Reading a nanobody interface against a UPF0102 protein

The starting design is a 123-residue nanobody that the predictions cannot place with any certainty on its target, the UPF0102 protein DES45_104417 from Hyphomicrobiales. Every binding verdict here comes from assessing the interface of a predicted structure, so structures and outcomes alike are computed rather than measured.

Target sequence: MRNALERRRATFLRGLGAERVALLFLLMKGYRPLARRYAAAGGEIDLIVMRGDTIAFVEVKARGLMDDALAAITPAKRRRFSRAARAWLSRHPWAATKTWRADAVFVAPRRWPRHLPAAFELEMS

Starting nanobody: QVQLVESGGGLVQAGGSLRLSCAASESIFNFLFMGWFRQAPGPEREFVATIWLSNGNTYYRNSVKGRFTISRDNAKNTVYLQMNNMKPEDTAVYYCAALHAGLTARIGRADYWGQGTQVTVSS

Here is the predicted structure of the unmutated complex.
């Protein structure tokens, strides 16, 4: 009982911390934050960041294997993510001159985060 | 291939009015949004006005609110920019831009841009 609850709390806390780790990593790469935990149109985006001409809508995954984490970004998740991205773009029309993409950042214990630019397609329909 | 054709630019006295048109080569309901951007001498195009085509919501740069109005004619597949009370700082090349509603892409940007139309406001 106690060990199972501690593992669940540890998993939960790692999940909560993964977004901070991802943000710090992206800041080190020269990105600046535009939004965190942006929720709109029935979807949510963990981070929205910008560097130069590029806006990245970021999904943060606290998993060790990138192939498994990418598979967990289901078509339904991509549609919800894309609806939130469209909502953000509609409220920030200056961004129409920017390049935008959906990125993933993978966070695992005792490993540097891995940033995968353009990790999945945005559906702007 | 989608084409956007701007028209209606020209020379106007300060305080005057112009109406720009952007005719699309296909139904404007195929686009997520259409809008107007402008470029004065300098490196960047700046946002002027957009219209979200599914619901008709409009957005304006603060410096043009109350003076400029974006509108559409669905039957003509055309978006308009009515520019009233024009000022010398409105002088620029005005571009129509659109994003296709059916876009699925790893990297996206506004897909279509017109060739631009010059607007000059004399003092």
């Amino acid at each position: 009982m106690r060990n199972a609850l501690e593992r669940r709390r540890a998993t939960f806390l790692r999940g909560l911390g993964a977004e901070r780790v991802a943000l710090l990593f992206l800041l080190m790469k020269g990105y600046r934050p535009l939004a965190r935990r942006y929720a709109a149109a029935g979807g949510e985006i963990d981070l929205i960041v910008m560097r130069g001409d590029t806006i990245a809508f970021v999904e943060v995954k606290a998993r060790g294997l990138m192939d498994d984490a990418l598979a967990a970004i289901t078509p339904a998740k991509r549609r919800r993510f894309s609806r939130a991205a469209r909502a953000w773009l509609s409220r920030h029309p200056w961004a129409a001159t920017k390049t935008w993409r959906a990125d993933a950042v993978f966070v695992a214990p005792r490993r540097w985060p891995r940033h995968l630019p353009a990790a999945f397609e945005l559906e702007m329909s | 291939q989608v084409q956007l054709v701007e028209s209606g630019g020209g020379l106007v006295q300060a305080g005057g009015s112009l109406r720009l048109s952007c005719a699309a080569s296909e139904s404007i309901f195929n686009f997520l949004f259409m809008g107007w951007f402008r470029q004065a001498p300098g490196p960047e195009r700046e946002f002027v006005a957009t219209i979200w085509l599914s619901n008709g919501n409009t957005y304006y740069r603060n410096s043009v609110k109350g003076r400029f109005t974006i509108s559409r004619d669905n039957a003509k597949n055309t978006v308009y920019l009515q520019m009233n009370n024009m000022k010398p700082e409105d002088t620029a090349v005005y571009y129509c831009a659109a994003l296709h509603a059916g876009l699925t892409a790893r990297i996206g940007r506004a897909d279509y841009w017109g060739q631009g139309t010059q607007v000059t406001v004399s003092s």

Residues are numbered sequentially along each chain, without an antibody numbering scheme. All edits are in the binder, and each mutant is compared with the parent sequence, the best design up to that point.

1. What happens with Y59→F in CDR2 and G108→R in CDR3? Result: The pair is expected to hurt, and the starting design remains the parent sequence. One edit removes a hydroxyl, and the other puts a long, positive side chain in place of flexible glycine. Neither design has a reliable placement on the target, so contacts cannot explain the difference.

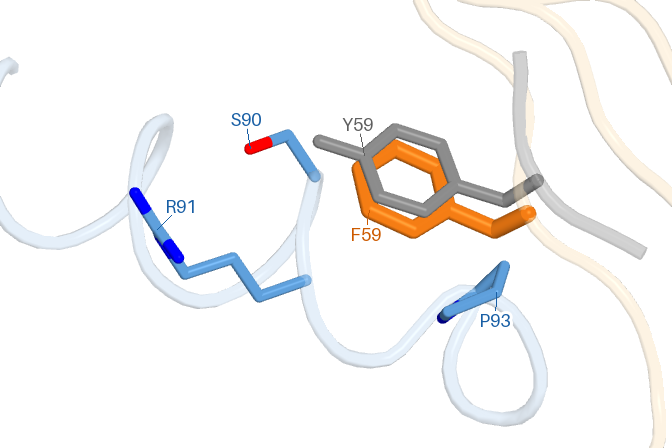
Y59→F is shown near target S90, R91 and P93, with the old side chain gray, the new one orange and target residues blue. These views use one predicted model apiece and draw its polar contacts as dashes; only those that persist from model to model count as bonds in the text.

2. How does the binder fare with A101→R and G108→I, both in CDR3? Result: This is a large predicted gain, and both edits are carried forward. The binder now takes a defined position. Its I108 forms a backbone-to-backbone hydrogen bond with target W100 and rests against target W100 and L122, while binder R101 only grazes target M124. Isoleucine plausibly suits this spot because it is hydrophobic and favors an extended backbone, though the two edits' effects cannot be separated.

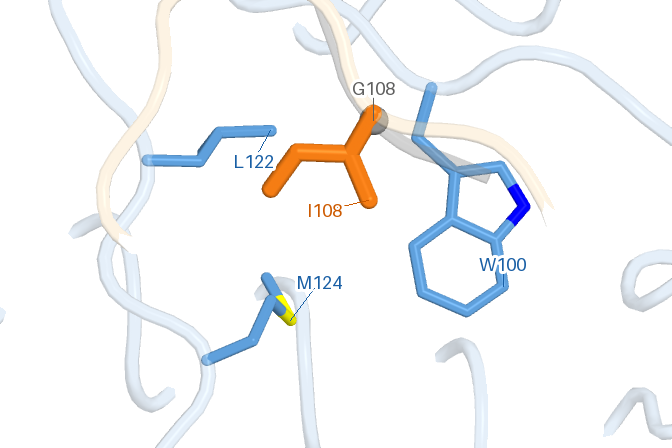
G108→I is shown with target W100, L122 and M124.

3. What follows from two swaps among hydrophobic residues, F33→I in CDR1 and I108→L? Result: The mutant is expected to be a much weaker binder and is dropped. Binder F33 lies against target A96 and W100, whereas I33 hardly reaches W100. Binder L108 keeps the isoleucine's contacts and adds target M124, but binder R106 leaves target F120. Thinner packing around the tryptophan may contribute, although either edit could be responsible.

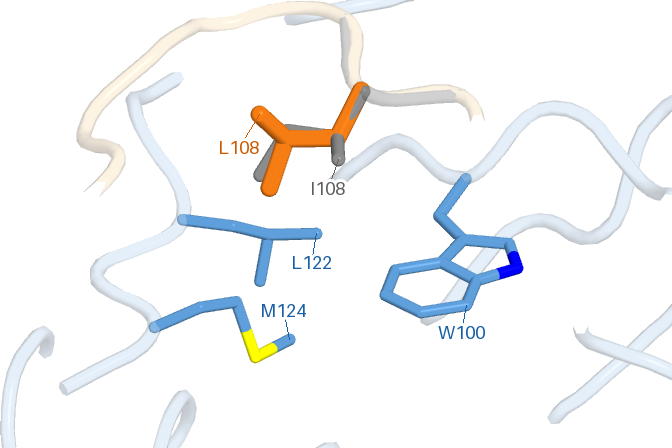
I108→L appears beside target W100, L122 and M124.

4. What do G102→D and R106→Y do in CDR3? Result: They are predicted to destabilize the complex severely, so the parent sequence stands. In the parent, G102 makes a backbone hydrogen bond with target M124, and R106 bonds to the backbone of target A118 and A119 while lying along F120 and E121. The mutant has no dependable placement. Adding an acid and removing a base may be unfavorable near target E121 and E123.

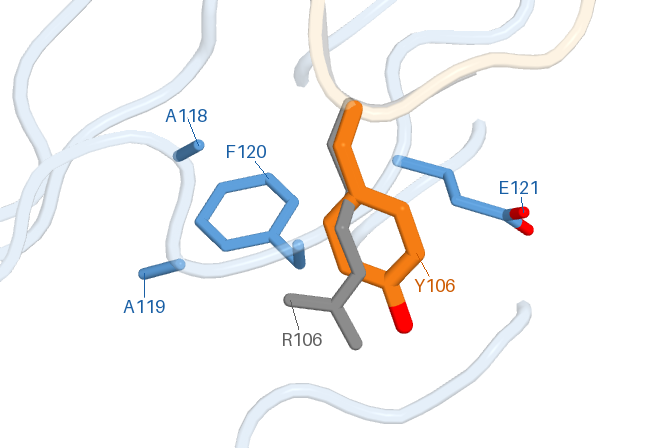
R106→Y is drawn with target A118, A119, F120 and E121.

5. Does A110→L, late in CDR3, change anything? Result: It is expected to help and joins the parent sequence. Alanine only brushes target A96, while leucine packs against it, suggesting that the longer nonpolar side chain fills spare room. Elsewhere, binder L32 gains target R86 and binder L99 gains target M124, while binder R106 and I107 lose their packing with target F120 and R101, respectively.

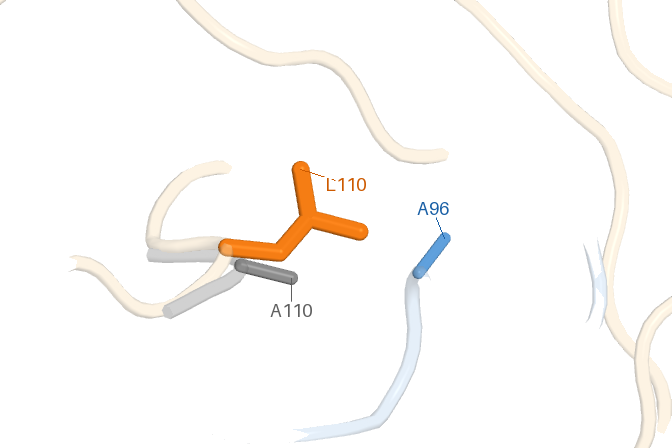
A110→L is shown next to target A96.

6. What is the effect of G102→S alone? Result: Predicted binding is essentially unchanged, and glycine stays. Serine loses the backbone bond to target M124 and finds no lasting partner. However, binder R101 gains a backbone bond with target S125, binder L103 packs against target M124, and binder I107 regains target R101. These neighbors may make up for the missing bond.

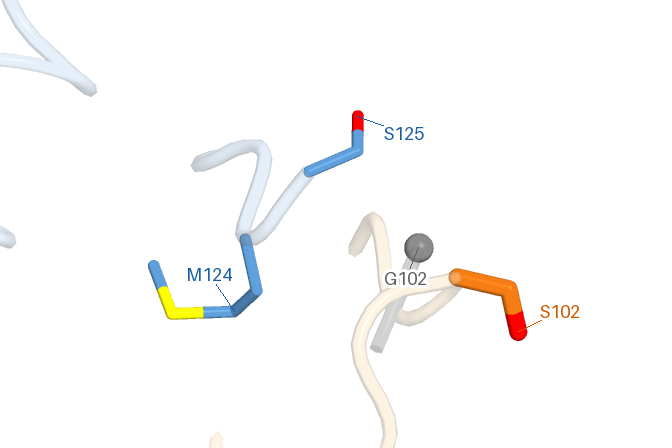
G102→S appears with target M124 and S125.

7. How about G102→P together with A105→S? Result: The mutant is expected to bind about as well as the parent sequence, and neither edit is kept. Proline, which has no backbone NH, gives up the bond to target M124 and only skims M124 and S125. Binder S105 bonds to target L122 through the backbone, just as alanine does. Binder I107 picks up target R101 while binder L99 loses target M124, possibly an even trade.

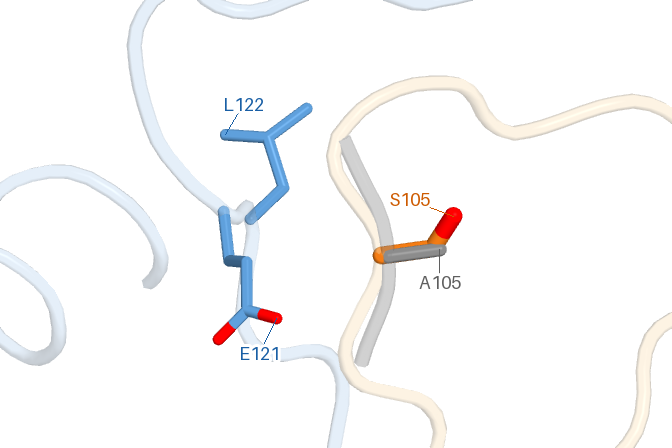
A105→S is drawn beside target E121 and L122.

8. What comes of combining Y59→Q, G102→P and L103→V? Result: The three edits are predicted to stabilize the complex, and all are carried forward. Binder V103 keeps the backbone bond to target M124 and adds packing against it, while P102 trades glycine's bond for packing against target S125. Binder Q59 retains target P93 but lets go of S90. Binder W52 and I107 gain target R86 and R101, respectively, as binder L99 and T104 lose target M124 and E123. Valine's preference for strands may suit this stretch, but no edit is isolated.

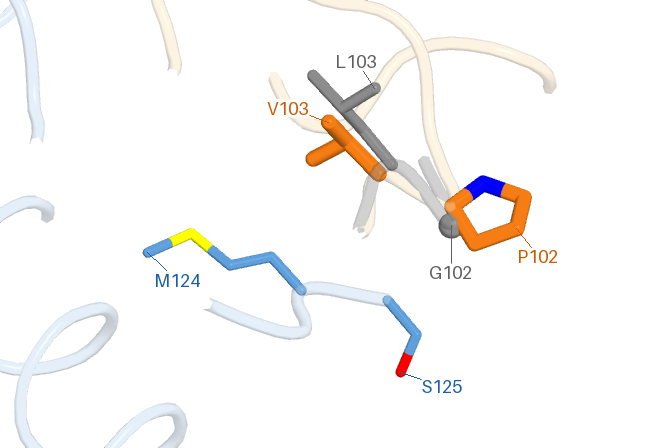
L103→V and G102→P are shown with target M124 and S125.

9. Where do W52→M in CDR2 and I107→E in CDR3 lead? Result: A large predicted loss follows, and both are discarded. In the parent sequence, W52 spreads across target R86, L89 and S90 on a helix, and I107 lies against target R101 and A118. The mutant cannot be placed reliably. Methionine lacks the broad ring and glutamate puts charge at a packing position, so either change could matter.

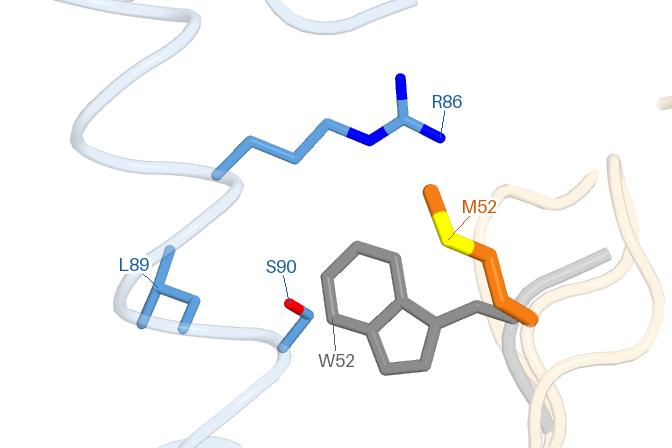
W52→M is laid onto the parent's pose beside target R86, L89 and S90.

10. What if Q59→S, P102→T and R106→F are made together? Result: The mutant is expected to be a weaker binder and is set aside. Binder F106 packs along target A118 through E121 but lacks arginine's hydrogen bonds. Binder S59 still meets target P93, whereas T102 has no persistent contact. Binder T104 gains target E123, but binder W52 loses target L89 and binder I107 loses target R101. The added packing apparently does not repay these scattered losses.

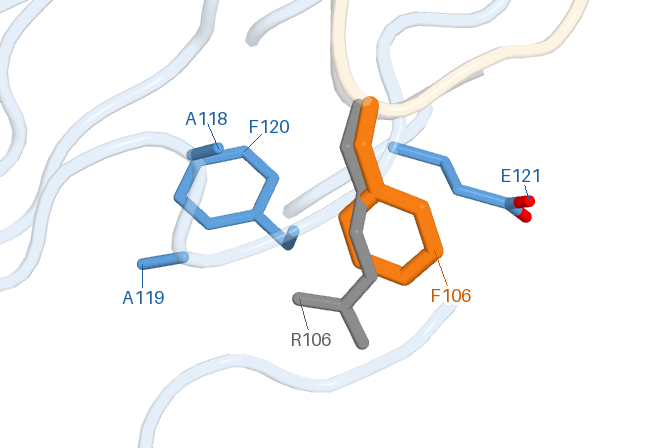
R106→F appears with target A118, A119, F120 and E121.

11. Does exchanging one positive residue for another, R106→K, matter? Result: The edit is predicted to be roughly neutral, and arginine remains. Lysine loses the hydrogen bonds to the backbone of target A118 and A119, but packs against A118 and F120 as well as E121. Those bonds therefore seem dispensable when a long, positive side chain still lies beside the target's glutamate.

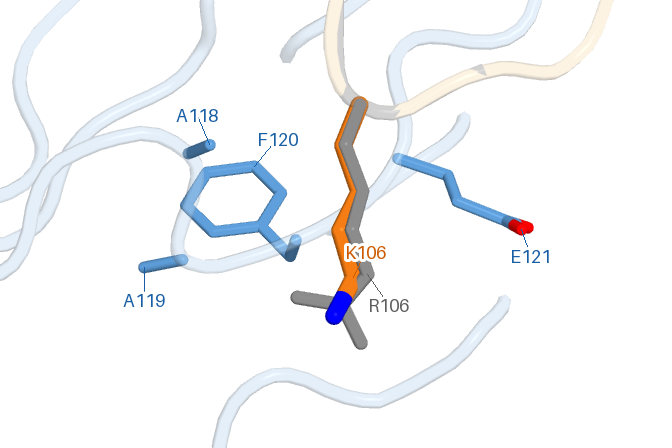
R106→K is shown alongside target A118, A119, F120 and E121.

12. How does I108→R fare by itself? Result: It is expected to hurt badly, and isoleucine is retained. The parent's I108 pairs with the backbone of target W100 and nestles against W100 and L122, but with arginine the binder has no clear position. Arginine could in principle make the same backbone bond, so the likely trouble is its long, charged side chain on a hydrophobic patch.

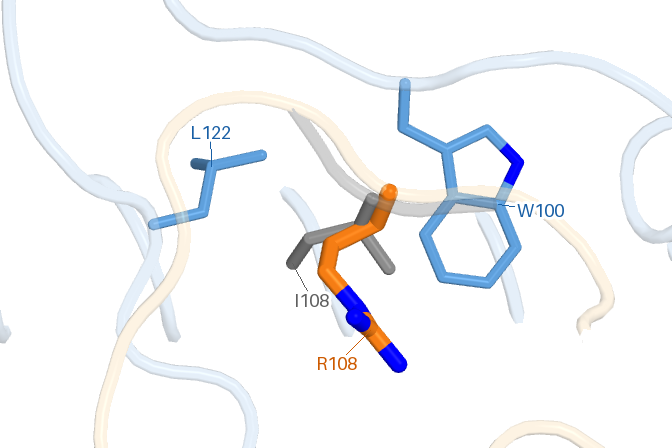
I108→R is drawn with target W100 and L122.

13. What about the neighboring edit R109→Y? Result: This is predicted to destabilize the complex greatly, leaving the parent sequence in place. Binder R109 forms a salt bridge with target D53 and a hydrogen bond to target T99, and the mutant has no trustworthy pose. Tyrosine can form hydrogen bonds but carries no positive charge, which suggests that arginine's charge or flexible reach matters here.

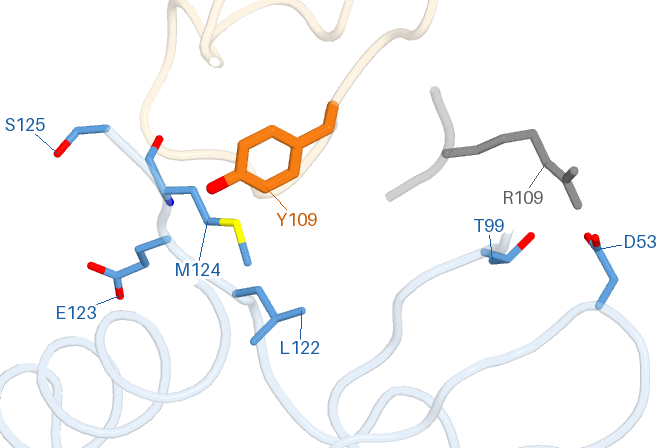
R109→Y is laid onto the parent's pose with target D53, T99 and L122 through S125.

14. What does L32→F do in CDR1? Result: The outcome is a predicted loss, so leucine stays. Leucine rests against target M124, and phenylalanine touches both M124 and S125. The contacts do not explain the loss, a reminder that touching more of the target need not mean fitting it better.

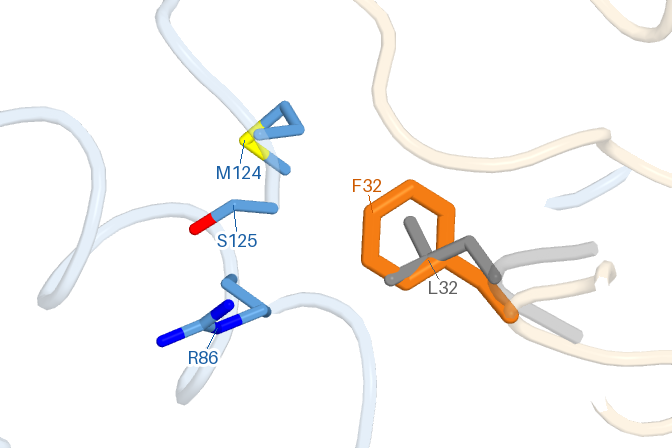
L32→F appears near target R86, M124 and S125.

15. How do F33→L and A105→S behave as a pair? Result: The mutant is expected to be a stronger binder and becomes the parent sequence. Binder L33 gives up target A96 but stays against W100, which I33 in mutant 3 scarcely reaches. Binder S105 preserves the backbone bond to target L122, and binder R106 gains packing with target A118. Leucine's shape may fit the tryptophan well, though neither edit is tested alone.

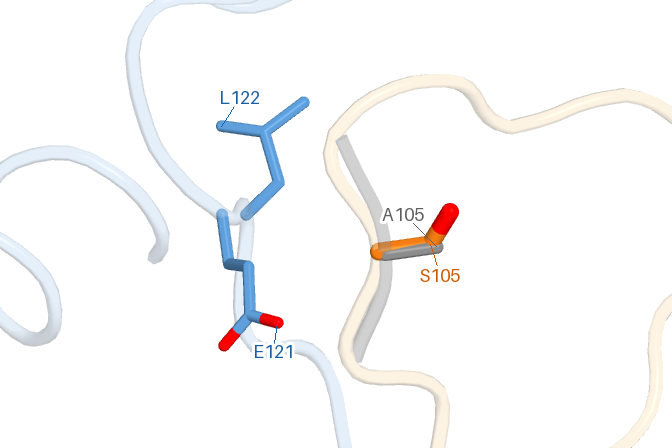
A105→S is shown with target E121 and L122.

16. What happens with L32→E, I108→D and L110→H? Result: Together they bring a large predicted loss, and none is kept. In the parent sequence, L32 meets target M124, I108 meets target W100 and L122, and L110 now only brushes target A96. The mutant finds no convincing placement. Charged or polar groups probably shed water at a cost that these nonpolar partners cannot repay.

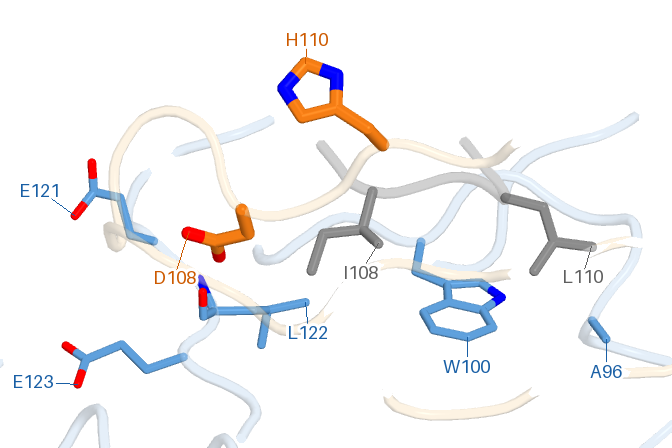
I108→D and L110→H are laid onto the parent's pose near target A96, W100 and L122.

17. What is the effect of P102→D, V103→I and S105→K? Result: They are expected to hurt substantially, and the parent sequence is unchanged. The backbone bonds to target M124 and L122 survive, but I103 lacks valine's packing against M124, and D102 only grazes target M124 and S125. Binder L33 and R106 lose packing with target W100 and A118, respectively, although binder T104 gains target E123. Backbone pairing alone thus appears insufficient.

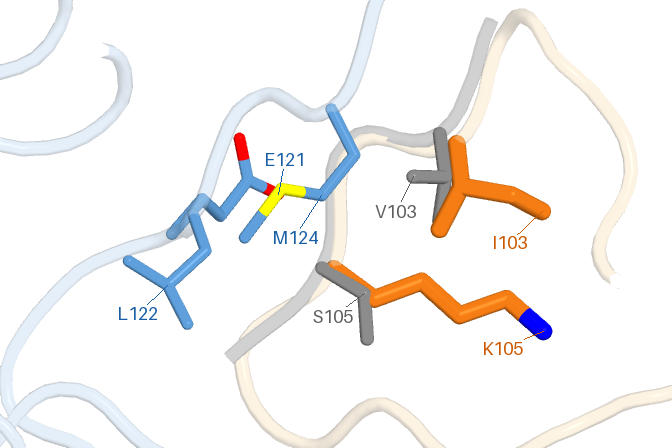
V103→I and S105→K are drawn with target E121, L122 and M124.

18. How does the binder respond to R101→A and S105→G? Result: A much weaker binder is expected, so neither edit is adopted. Binder R101 makes only glancing contact with target S125, and alanine makes no steady contact. Binder G105 keeps the backbone bond to target L122. Binder R109 gains a salt bridge with target D53, while binder L33 loses target W100. These modest shifts hardly explain so large a change, though glycine may loosen the paired stretch.

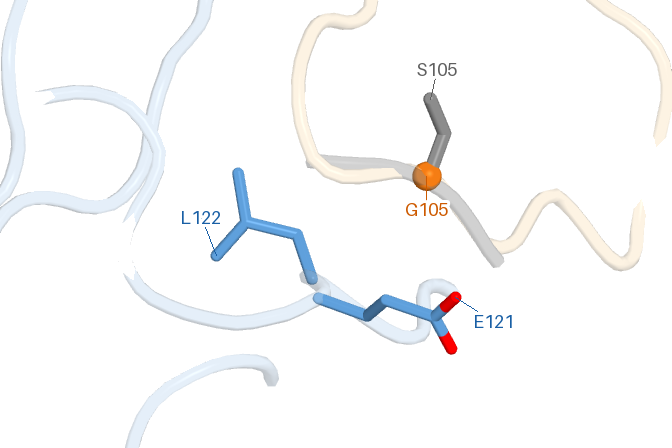
S105→G appears beside target E121 and L122.

The best design overall is mutant 15, a large predicted gain over the start, with a confidently modelled interface. It carries F33→L, Y59→Q, A101→R, G102→P, L103→V, A105→S, G108→I and A110→L.

Final nanobody: QVQLVESGGGLVQAGGSLRLSCAASESIFNFLLMGWFRQAPGPEREFVATIWLSNGNTQYRNSVKGRFTISRDNAKNTVYLQMNNMKPEDTAVYYCAALHRPVTSRIIRLDYWGQGTQVTVSS

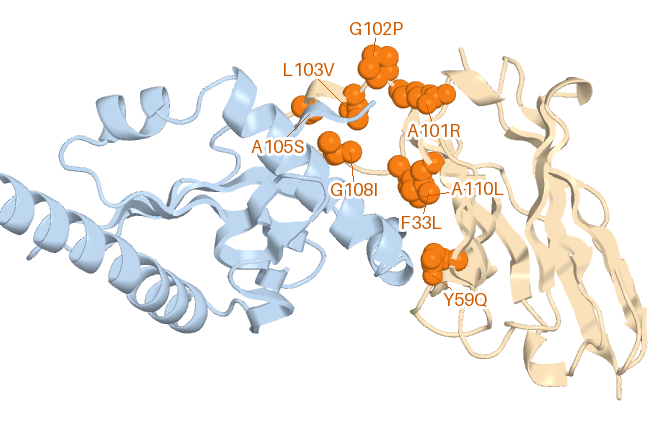
The whole final complex is shown with the target pale blue, the binder pale orange and the side chains that differ from the start as orange spheres.

For this target, the predictions favor a CDR3 that pairs with its strands, with backbone hydrogen bonds from binder V103, S105 and I108 to target M124, L122 and W100, respectively. They favor nonpolar side chains around that pairing: isoleucine at 108 against target W100 and L122, leucines at 33 and 99 against target W100, and L32 and V103 against target M124. Leucine is also preferred to alanine at binder 110, although its contact with target A96 fades in later designs.

On the target's helices, the favored design sets the broad ring of binder W52 against R86, L89 and S90. Framework F37 covers target A96 and T97, and framework F47 covers target P93 and W94. Long, positive side chains are favored at two binder positions: arginine or lysine at 106 beside target E121, and arginine at 109 near target T99 and D53. Between them, binder I107 packs against target R101 and A118.

The predictions argue against arginine at binder 108, tyrosine at 109 and phenylalanine at 32, each tested alone. With less certainty, because the edits come in groups, they also disfavor acids at 32, 102, 107 and 108, aromatic rings at 106, and lysine or glycine at 105.